The target is a ferrous iron transporter FeoA-like domain-containing protein from Planctomycetota.

Target sequence: MMDRTLQSSFSTTGKSQMEKTNTKTLDKIQAGTAVRIAAIEAGRGLKNRLAAMGLLADVDIRVVRNDGAGQIIISVKSSKIILGRGMSHKVFVVEI

Starting nanobody, numbered sequentially along the chain: QVQLQESGGGLVQAGGSLRLSCAASGRTSSTLKYGWFRQAPGKEREFVAAVRRSSGSTYNADSVKGRFTISRDNAKNTVSLQMNSLKPEDTAVYYCAARSFVPRTGTLEDYWGQGTQVTVSS

Predicted starting complex, target first:
């Protein structure tokens, strides 16, 4: 399957200098914001569990609710997932 | 941190085939995507193909669609570019690239190999 998003994730100029993009953890993303997962910095068991729900590197998600104190609700392709604060600190994203 | 080493470049006649290989080392589990780029003399570096490390999904530039196939082998930490039906305009230095998450800084960073020369004679 052709995946056109792959080109947009590389520097188009190919400069010798490294290109850097800052990330944030998911707990800091305001509701309504679309983000792309850069990494899940967790143990293999938790990573596998999140992957089974569609949460893995380079996947686009939308934050549905984030009140700052409790659980975070996100949308992955139409499905909503509830994450505790501990998990949301381990998911690194880039706003898109 | 990821290190990339290309191999497999060389001289080939038009219409021929060549397979490039890229060995990735370091923290490859944090790599999101691998890609191949090329740069002909006097021209800007251009995108050739990319592959998502996790799923194996691919995308090719229009100029090489149907002729080049990118692939990766996560067990061997290698990325390959199969180049068929080569044309003189494919002559370039080919670079392997990776876009990876760096935990220490919380950034996505691009890593590049040194390049391998492909020359297609008419």
């Amino acid at each position: 399957m052709m995946d056109r998003t792959l080109q947009s994730s590389f520097s188009t100029t190919g400069k010798s200098q490294m290109e850097k993009t800052n990330t944030k953890t998911l707990d800091k993303i305001q509701a309504g914001t679309a983000v792309r997962i850069a990494a899940i910095e967790a143990g293999r068991g938790l990573k596998n569990r999140l992957a089974a729900m569609g949460l893995l590197a380079d996947v686009d998600i939308r934050v549905v609710r984030n009140d700052g104190a409790g659980q975070i609700i996100i949308s992955v392709k139409s499905s909503k997932i509830i994450l505790g604060r501990g998990m949301s600190h381990k998911v690194f994203v880039v706003e898109i | 941190q990821v290190q990339l080493q290309e191999s497999g470049g060389g001289l080939v006649q038009a219409g021929g085939s060549l397979r490039l290989s890229c060995a990735a080392s370091g923290r490859t589990s944090s790599t999101l995507k691998y890609g191949w780029f090329r740069q002909a003399p006097g021209k800007e570096r251009e995108f050739v193909a990319a592959v998502r490390r996790s799923s194996g999904s691919t995308y090719n530039a229009d100029s090489v669609k149907g002729r080049f196939t990118i692939s990766r082998d996560n067990a061997k930490n290698t990325v390959s570019l199969q180049m068929n039906s080569l044309k003189p305009e494919d002559t370039a230095v080919y670079y392997c690239a990776a876009r990876s998450f760096v935990p220490r800084t919380g950034t996505l960073e691009d890593y590049w190999g040194q390049g391998t020369q492909v020359t297609v004679s008419s």

The structures and effects described here are computed predictions, and none has been tested in an experiment.

## R52Y/D110M

The binder's Arg52, in CDR2, forms salt bridges with target Asp3 and Asp58 and touches Leu6. Its Asp110, in CDR3, contacts target Phe10 and hydrogen-bonds to the Ser11 and Glu19 backbones. Does R52Y/D110M reduce predicted affinity?

No, it raises it, and this mutant becomes the reference, the best design so far. Tyr52 rests against Leu6 and Asp58 without salt bridges, while Met110 keeps the Phe10 contact and Glu19 bond. Methionine probably suits an aromatic neighbour better than a carboxylate does, though either substitution could be responsible.

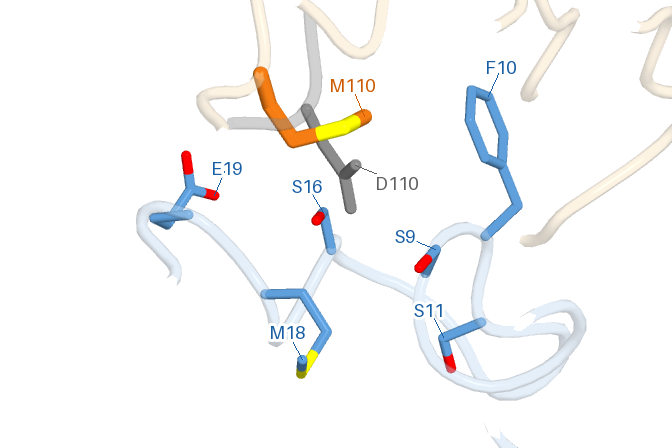
D110M near target Phe10, Ser11 and Glu19, with the old side chain gray, the new one orange and target residues blue. Only one of the repeated predictions is pictured each time, with dashes for its possible hydrogen bonds; the text follows the consensus of the predictions, so the two can differ.

## L32T/T107G

Binder Leu32, in CDR1, lies against target Ala38 and Asp58, and CDR3's Thr107 touches target Thr21. Does L32T/T107G make the binder less effective?

Yes, it is predicted to be far less effective, with no reliable bound arrangement. Threonine offers less hydrophobic surface than leucine, and glycine may loosen CDR3, but their effects cannot be separated.

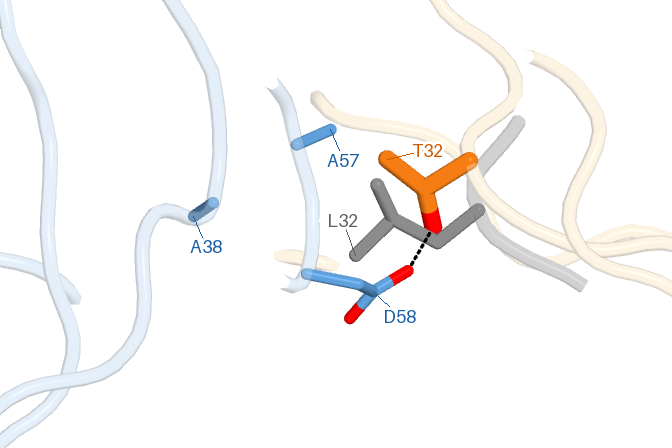
L32T with target Ala38, Ala57 and Asp58.

## F101I/L108Y

In the binder's CDR3, Phe101 covers target Thr23, Ala39, Glu41 and Phe92. Binder Leu108 touches target Ala38 and pairs backbones with Thr21. How does F101I/L108Y affect binding?

Very unfavourably, by prediction, and the binder's placement becomes uncertain. Isoleucine may not replace a flat ring on this broad patch, or tyrosine may crowd Ala38.

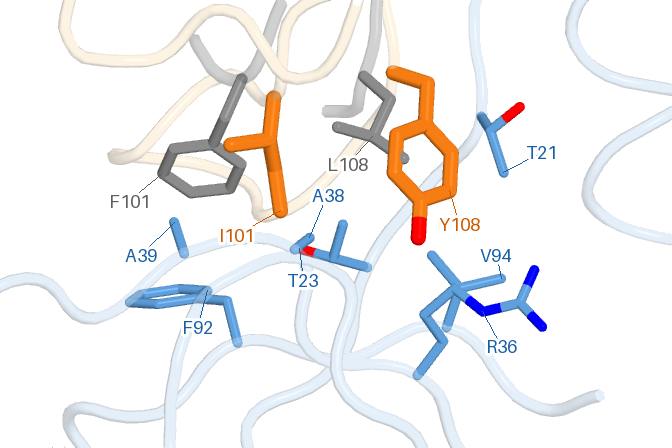
F101I/L108Y laid onto the reference pose, near target Thr21, Ala38, Ala39 and Phe92.

## Y52Q/Y59D

Both binder tyrosines sit in CDR2: Tyr52 touches target Leu6 and Asp58, and Tyr59 touches target Met2 and Leu6. Does Y52Q/Y59D lower the computed affinity?

No, it raises it, and the mutant becomes the reference. Gln52 keeps its neighbours and adds a hydrogen bond to Asp58, while Asp59 retains only Leu6. Binder Lys33 and Leu108 also gain contact with target Ser9 and Val94, respectively. An amide donor facing a carboxylate is a plausible source of the gain, although Asp59 may contribute.

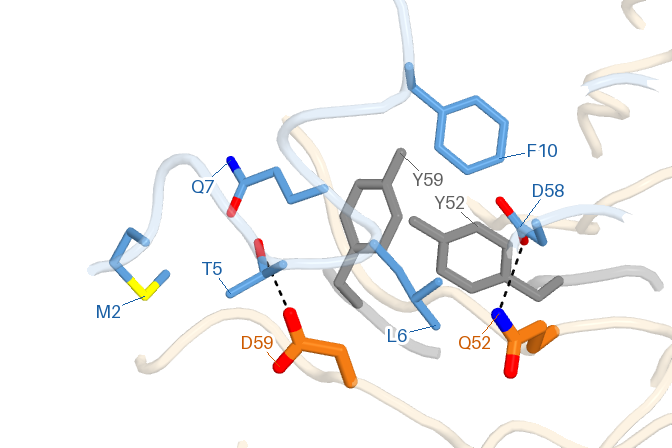
Y52Q/Y59D with target Met2, Leu6 and Asp58.

## E109Y

The binder's Glu109, in CDR3, lies against target Lys20. Does E109Y leave the binder less effective?

Yes, predicted binding is much poorer. Tyr109 touches Met18 as well as Lys20, but the binder docks differently. Losing a negative charge beside the lysine may matter, even though the glutamate shows no salt bridge.

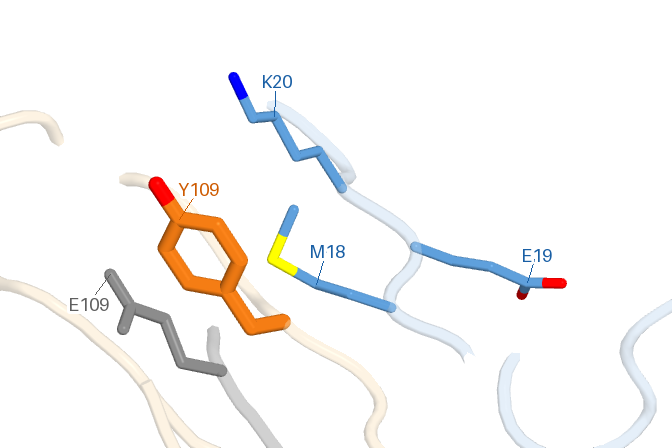
E109Y with target Met18, Glu19 and Lys20.

## F101A/P103R

Binder Phe101 now spans target Thr23, Ala38, Ala39, Glu41 and Phe92, and nearby Pro103 also touches Glu41. What does F101A/P103R do to binding?

Binding is predicted to suffer greatly, and no dependable complex emerges. Alanine removes the ring, and replacing proline may relax the loop. Any attraction between arginine and Glu41 is apparently too little to compensate.

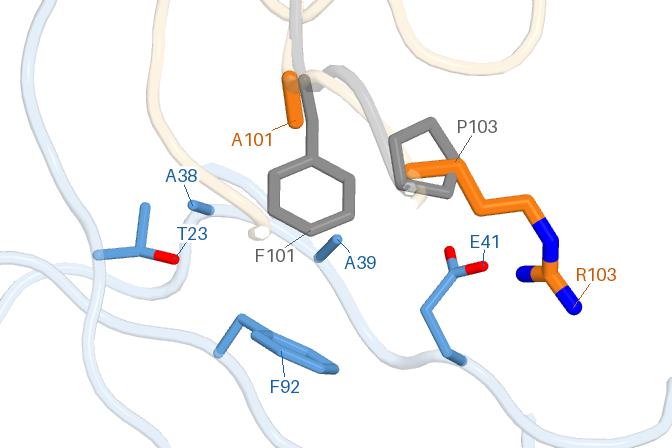
F101A/P103R laid onto the reference pose, near target Ala39, Glu41 and Phe92.

## A50L

The binder's Ala50, in CDR2, touches target Phe10. Does A50L reduce the modelled affinity?

No, it leaves it about the same, and the reference is kept. Leu50 still meets Phe10, but the binder shifts, losing its Gln52 hydrogen bond to target Asp58 and its Leu108 contact with target Val94. Those losses may cancel any benefit from the extra hydrophobic bulk.

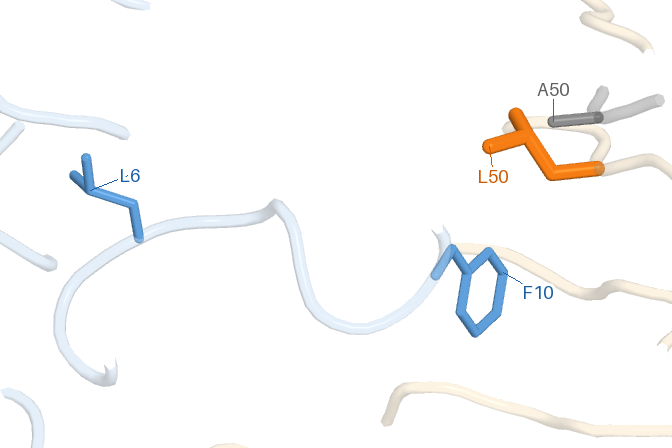
A50L with target Leu6 and Phe10.

## Q52L/F101Y

Binder Gln52 touches target Leu6 and hydrogen-bonds to Asp58, while binder Phe101 covers the patch from Ala38 to Phe92. Does Q52L/F101Y render the binder less effective?

Yes, it is predicted to be less effective. Leu52 keeps the same neighbours but cannot make the hydrogen bond. Tyr101 holds Thr23, Ala39 and Glu41 yet loses Ala38 and Phe92, perhaps because its hydroxyl displaces the ring. Either loss could explain the decline.

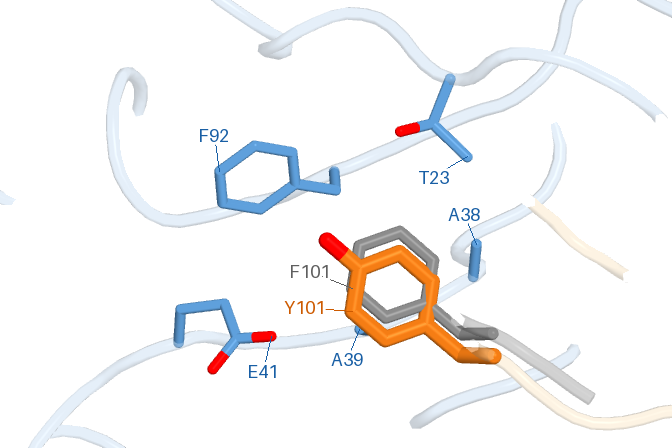
F101Y with target Thr23, Ala38, Ala39, Glu41 and Phe92.

## G106Q

The binder's Gly106, in CDR3, hydrogen-bonds to target Thr23 through its backbone. What effect does G106Q have on binding?

A favourable one: predicted binding improves, and this mutant becomes the reference. Gln106 preserves the bonds to Thr23 and lays its side chain against target Phe92. The gain probably comes from covering more of that ring without disturbing the backbone pairing, and perhaps from a less flexible loop.

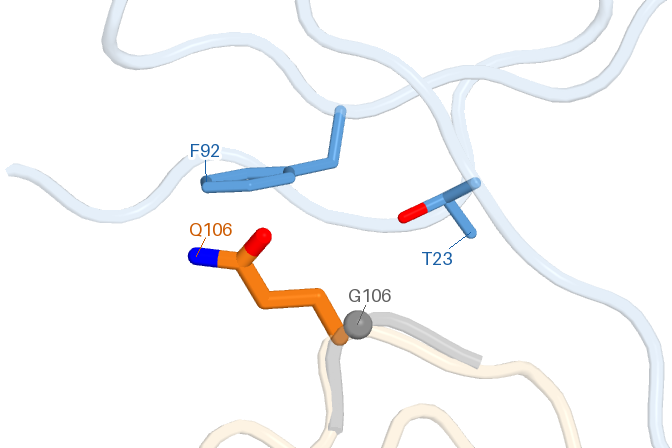
G106Q with target Thr23 and Phe92.

## F101E/M110F

Binder Phe101 sits over target Ala38, Ala39 and Phe92. Binder Met110 touches target Phe10 and Glu19, pairing backbones with the latter. Does F101E/M110F reduce affinity?

Yes, predicted affinity falls sharply, and the model cannot place the binder with confidence. Glutamate would put a charge on a largely nonpolar patch, beside the like charge of target Glu41. That could suffice, so the effect of phenylalanine at 110 remains unclear.

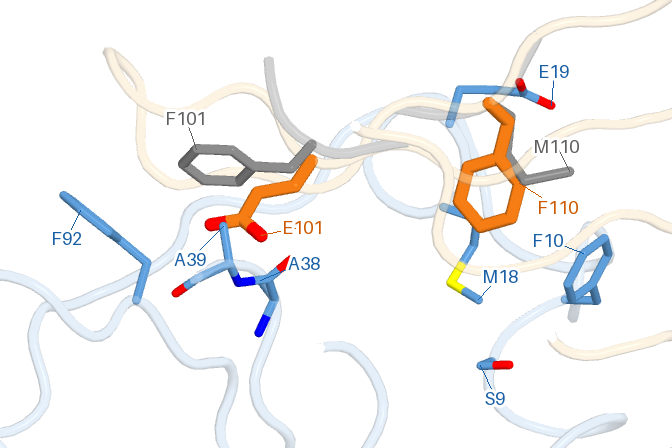
F101E/M110F laid onto the reference pose, near target Phe10, Glu19, Ala39 and Phe92.

## F101N

Binder Phe101 contacts target Thr23, Ala38, Ala39, Glu41 and Phe92. Does F101N alone make the binder less effective?

Yes, far less effective in the prediction, with no trustworthy docking. This single substitution shows how much depends on the position. A small polar amide presumably cannot cover the alanines and Phe92 as the ring does.

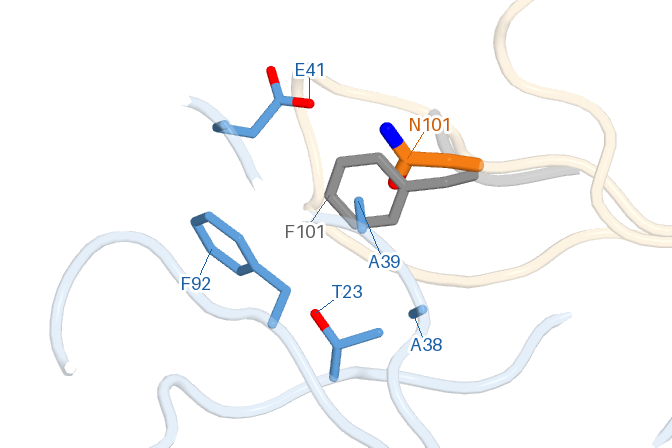
F101N laid onto the reference pose, near target Ala38, Ala39 and Phe92.

## L32S

The binder's Leu32 rests on target Ala38 and Asp58. How does L32S affect binding?

Unfavourably: computed binding weakens. Ser32 only grazes Ala57 and Asp58. Binder Phe101 also loses Ala38, and binder Gln52 loses a hydrogen bond to the Asp58 backbone. Leucine therefore seems to fill a space that helps seat the neighbouring loops.

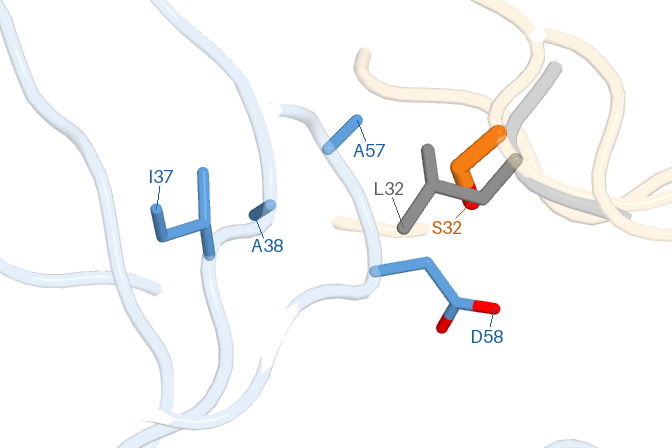
L32S with target Ala38, Ala57 and Asp58.

## L32Q/F101W

Binder Leu32 and Phe101 both touch target Ala38, with the leucine extending to Asp58 and the ring to Glu41 and Phe92. Does L32Q/F101W reduce the expected affinity?

Yes, it reduces it. Gln32 hydrogen-bonds to the Ala38 backbone, and Trp101 keeps the ring's contacts while hydrogen-bonding to Glu41. However, the binder shifts, and its Arg99 gains a salt bridge to Asp58 as its Gln52 loses contact there. The new polar bonds apparently do not repay the disturbed fit.

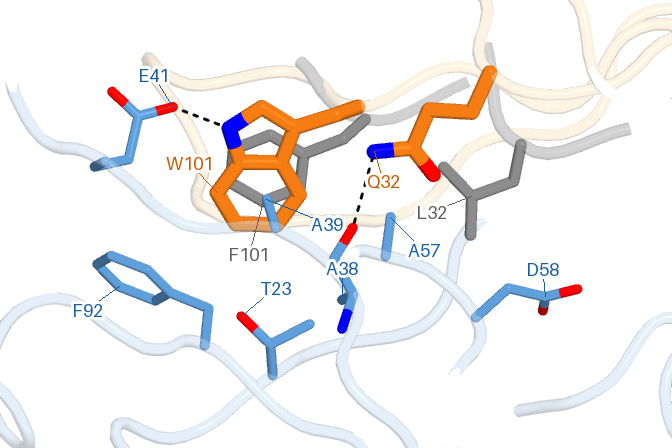
L32Q/F101W with target Ala38, Glu41, Asp58 and Phe92.

## L32F/Q106N

Binder Leu32 meets target Ala38 and Asp58, while binder Gln106 bonds to target Thr23 and touches Phe92. Does L32F/Q106N leave the binder less effective?

Yes, modelled binding is far weaker. Asn106 keeps the glutamine's contacts, but Phe32 trades Ala38 for Ala57, and binder Gln52 loses its bond to the Asp58 backbone. A ring too bulky for position 32 is the likelier cause, though it is not tested alone.

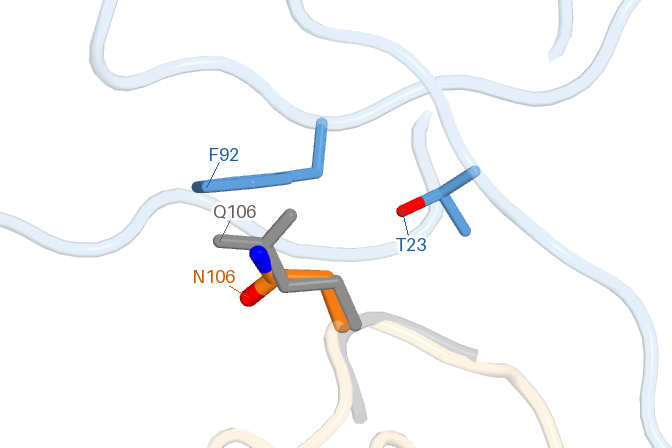
Q106N with target Thr23 and Phe92.

## L32Y/L108M

Binder Leu32 and Leu108 share target Ala38. Leu32 also touches Asp58, while Leu108 reaches Val94 and pairs backbones with Thr21. What is the effect of L32Y/L108M on binding?

Strongly unfavourable, the model predicts. Tyr32 lies on Ala57 and Asp58, and Met108 keeps Thr21 and Val94, but neither touches Ala38. The binder shifts, picking up target Gln17 and Met18. Losing the leucines' fit around Ala38 probably outweighs those additions.

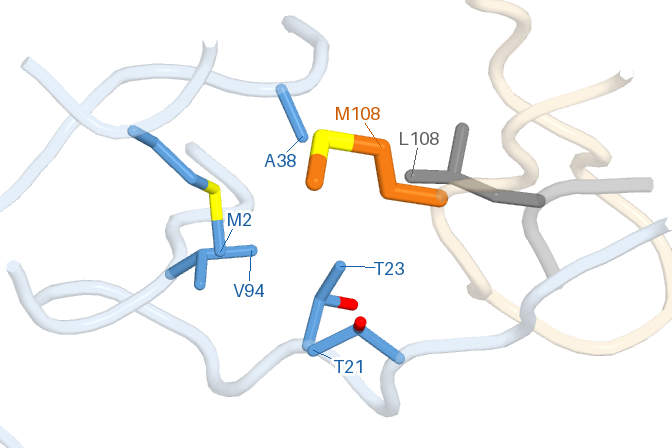
L108M with target Thr21, Ala38 and Val94.

## Y34T/S54G

The binder's Tyr34, in CDR1, only brushes target Phe10, and its Ser54, in CDR2, is just within reach of target Ala57. Does Y34T/S54G reduce affinity?

Yes, predicted affinity drops steeply. Thr34 still brushes Phe10, and Gly54 has no lasting contact. Binder Gln52, Phe101 and Leu108 each lose an interaction. Direct contacts explain little here; the original residues may support the loops' shape.

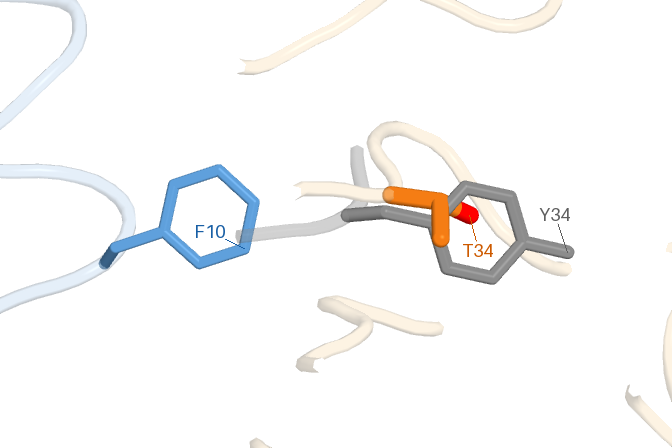
Y34T with target Phe10.

## Q106V/M110R

Binder Gln106 bonds to target Thr23 and touches Phe92, and binder Met110 lies against target Phe10 and Glu19. Does Q106V/M110R render the binder less effective?

Yes, predicted binding is much worse. Val106 retains the glutamine's contacts, whereas Arg110 keeps only the backbone bond to Glu19. The binder shifts, and its Leu32 leaves target Ala38 and Asp58. As with the original aspartate, a charge at 110 may sit poorly beside Phe10, though valine could share the blame.

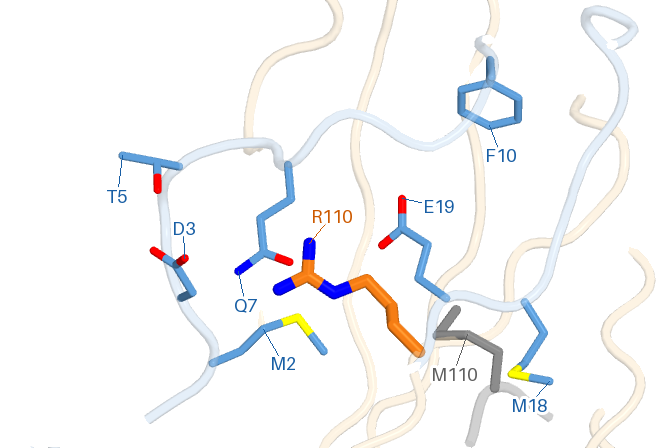
M110R with target Phe10, Met18 and Glu19.

## What the target wants

The best design carries R52Q/Y59D/G106Q/D110M. It is predicted to bind far better than the starting nanobody, through a confidently modelled interface.

Final sequence: QVQLQESGGGLVQAGGSLRLSCAASGRTSSTLKYGWFRQAPGKEREFVAAVQRSSGSTDNADSVKGRFTISRDNAKNTVSLQMNSLKPEDTAVYYCAARSFVPRTQTLEMYWGQGTQVTVSS

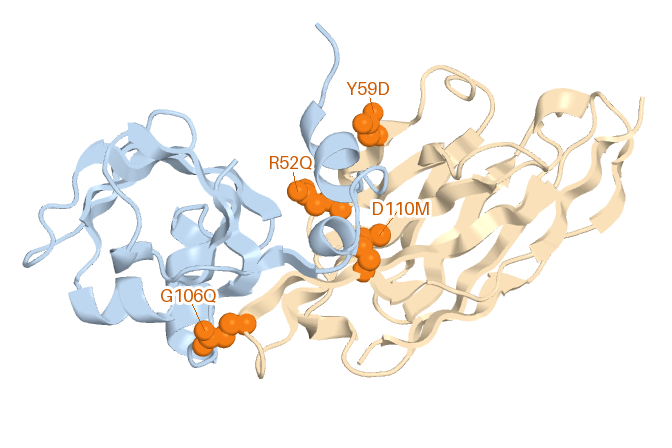
The final complex, with the target pale blue, the binder pale orange and side chains that differ from the start as orange spheres.

The predictions favour a CDR3 whose residues 106, 108 and 110 pair backbones with target Thr23, Thr21 and Glu19. Along that stretch of the binder they favour Gln106 against target Phe92, Leu108 against Ala38 and Val94, Glu109 beside Lys20, and an uncharged Met110 against Phe10.

Binder Phe101 is favoured over the target's Ala38, Ala39 and Phe92: only aromatic replacements keep a credible complex, and even those mutants fall short. Binder position 32 prefers leucine's mid-sized hydrophobic shape. Target Asp58 is served by a hydrogen-bonding Gln52, which arrives together with Asp59, and by a salt bridge from the binder's unchanged Lys33.

The predictions argue against small or polar residues at binder position 101, polar or aromatic ones at 32, tyrosine at 109, and trimming Tyr34 and Ser54 together, although many of these verdicts rest on paired substitutions. Here, mutants that gain contacts by shifting the binder bring no predicted advantage.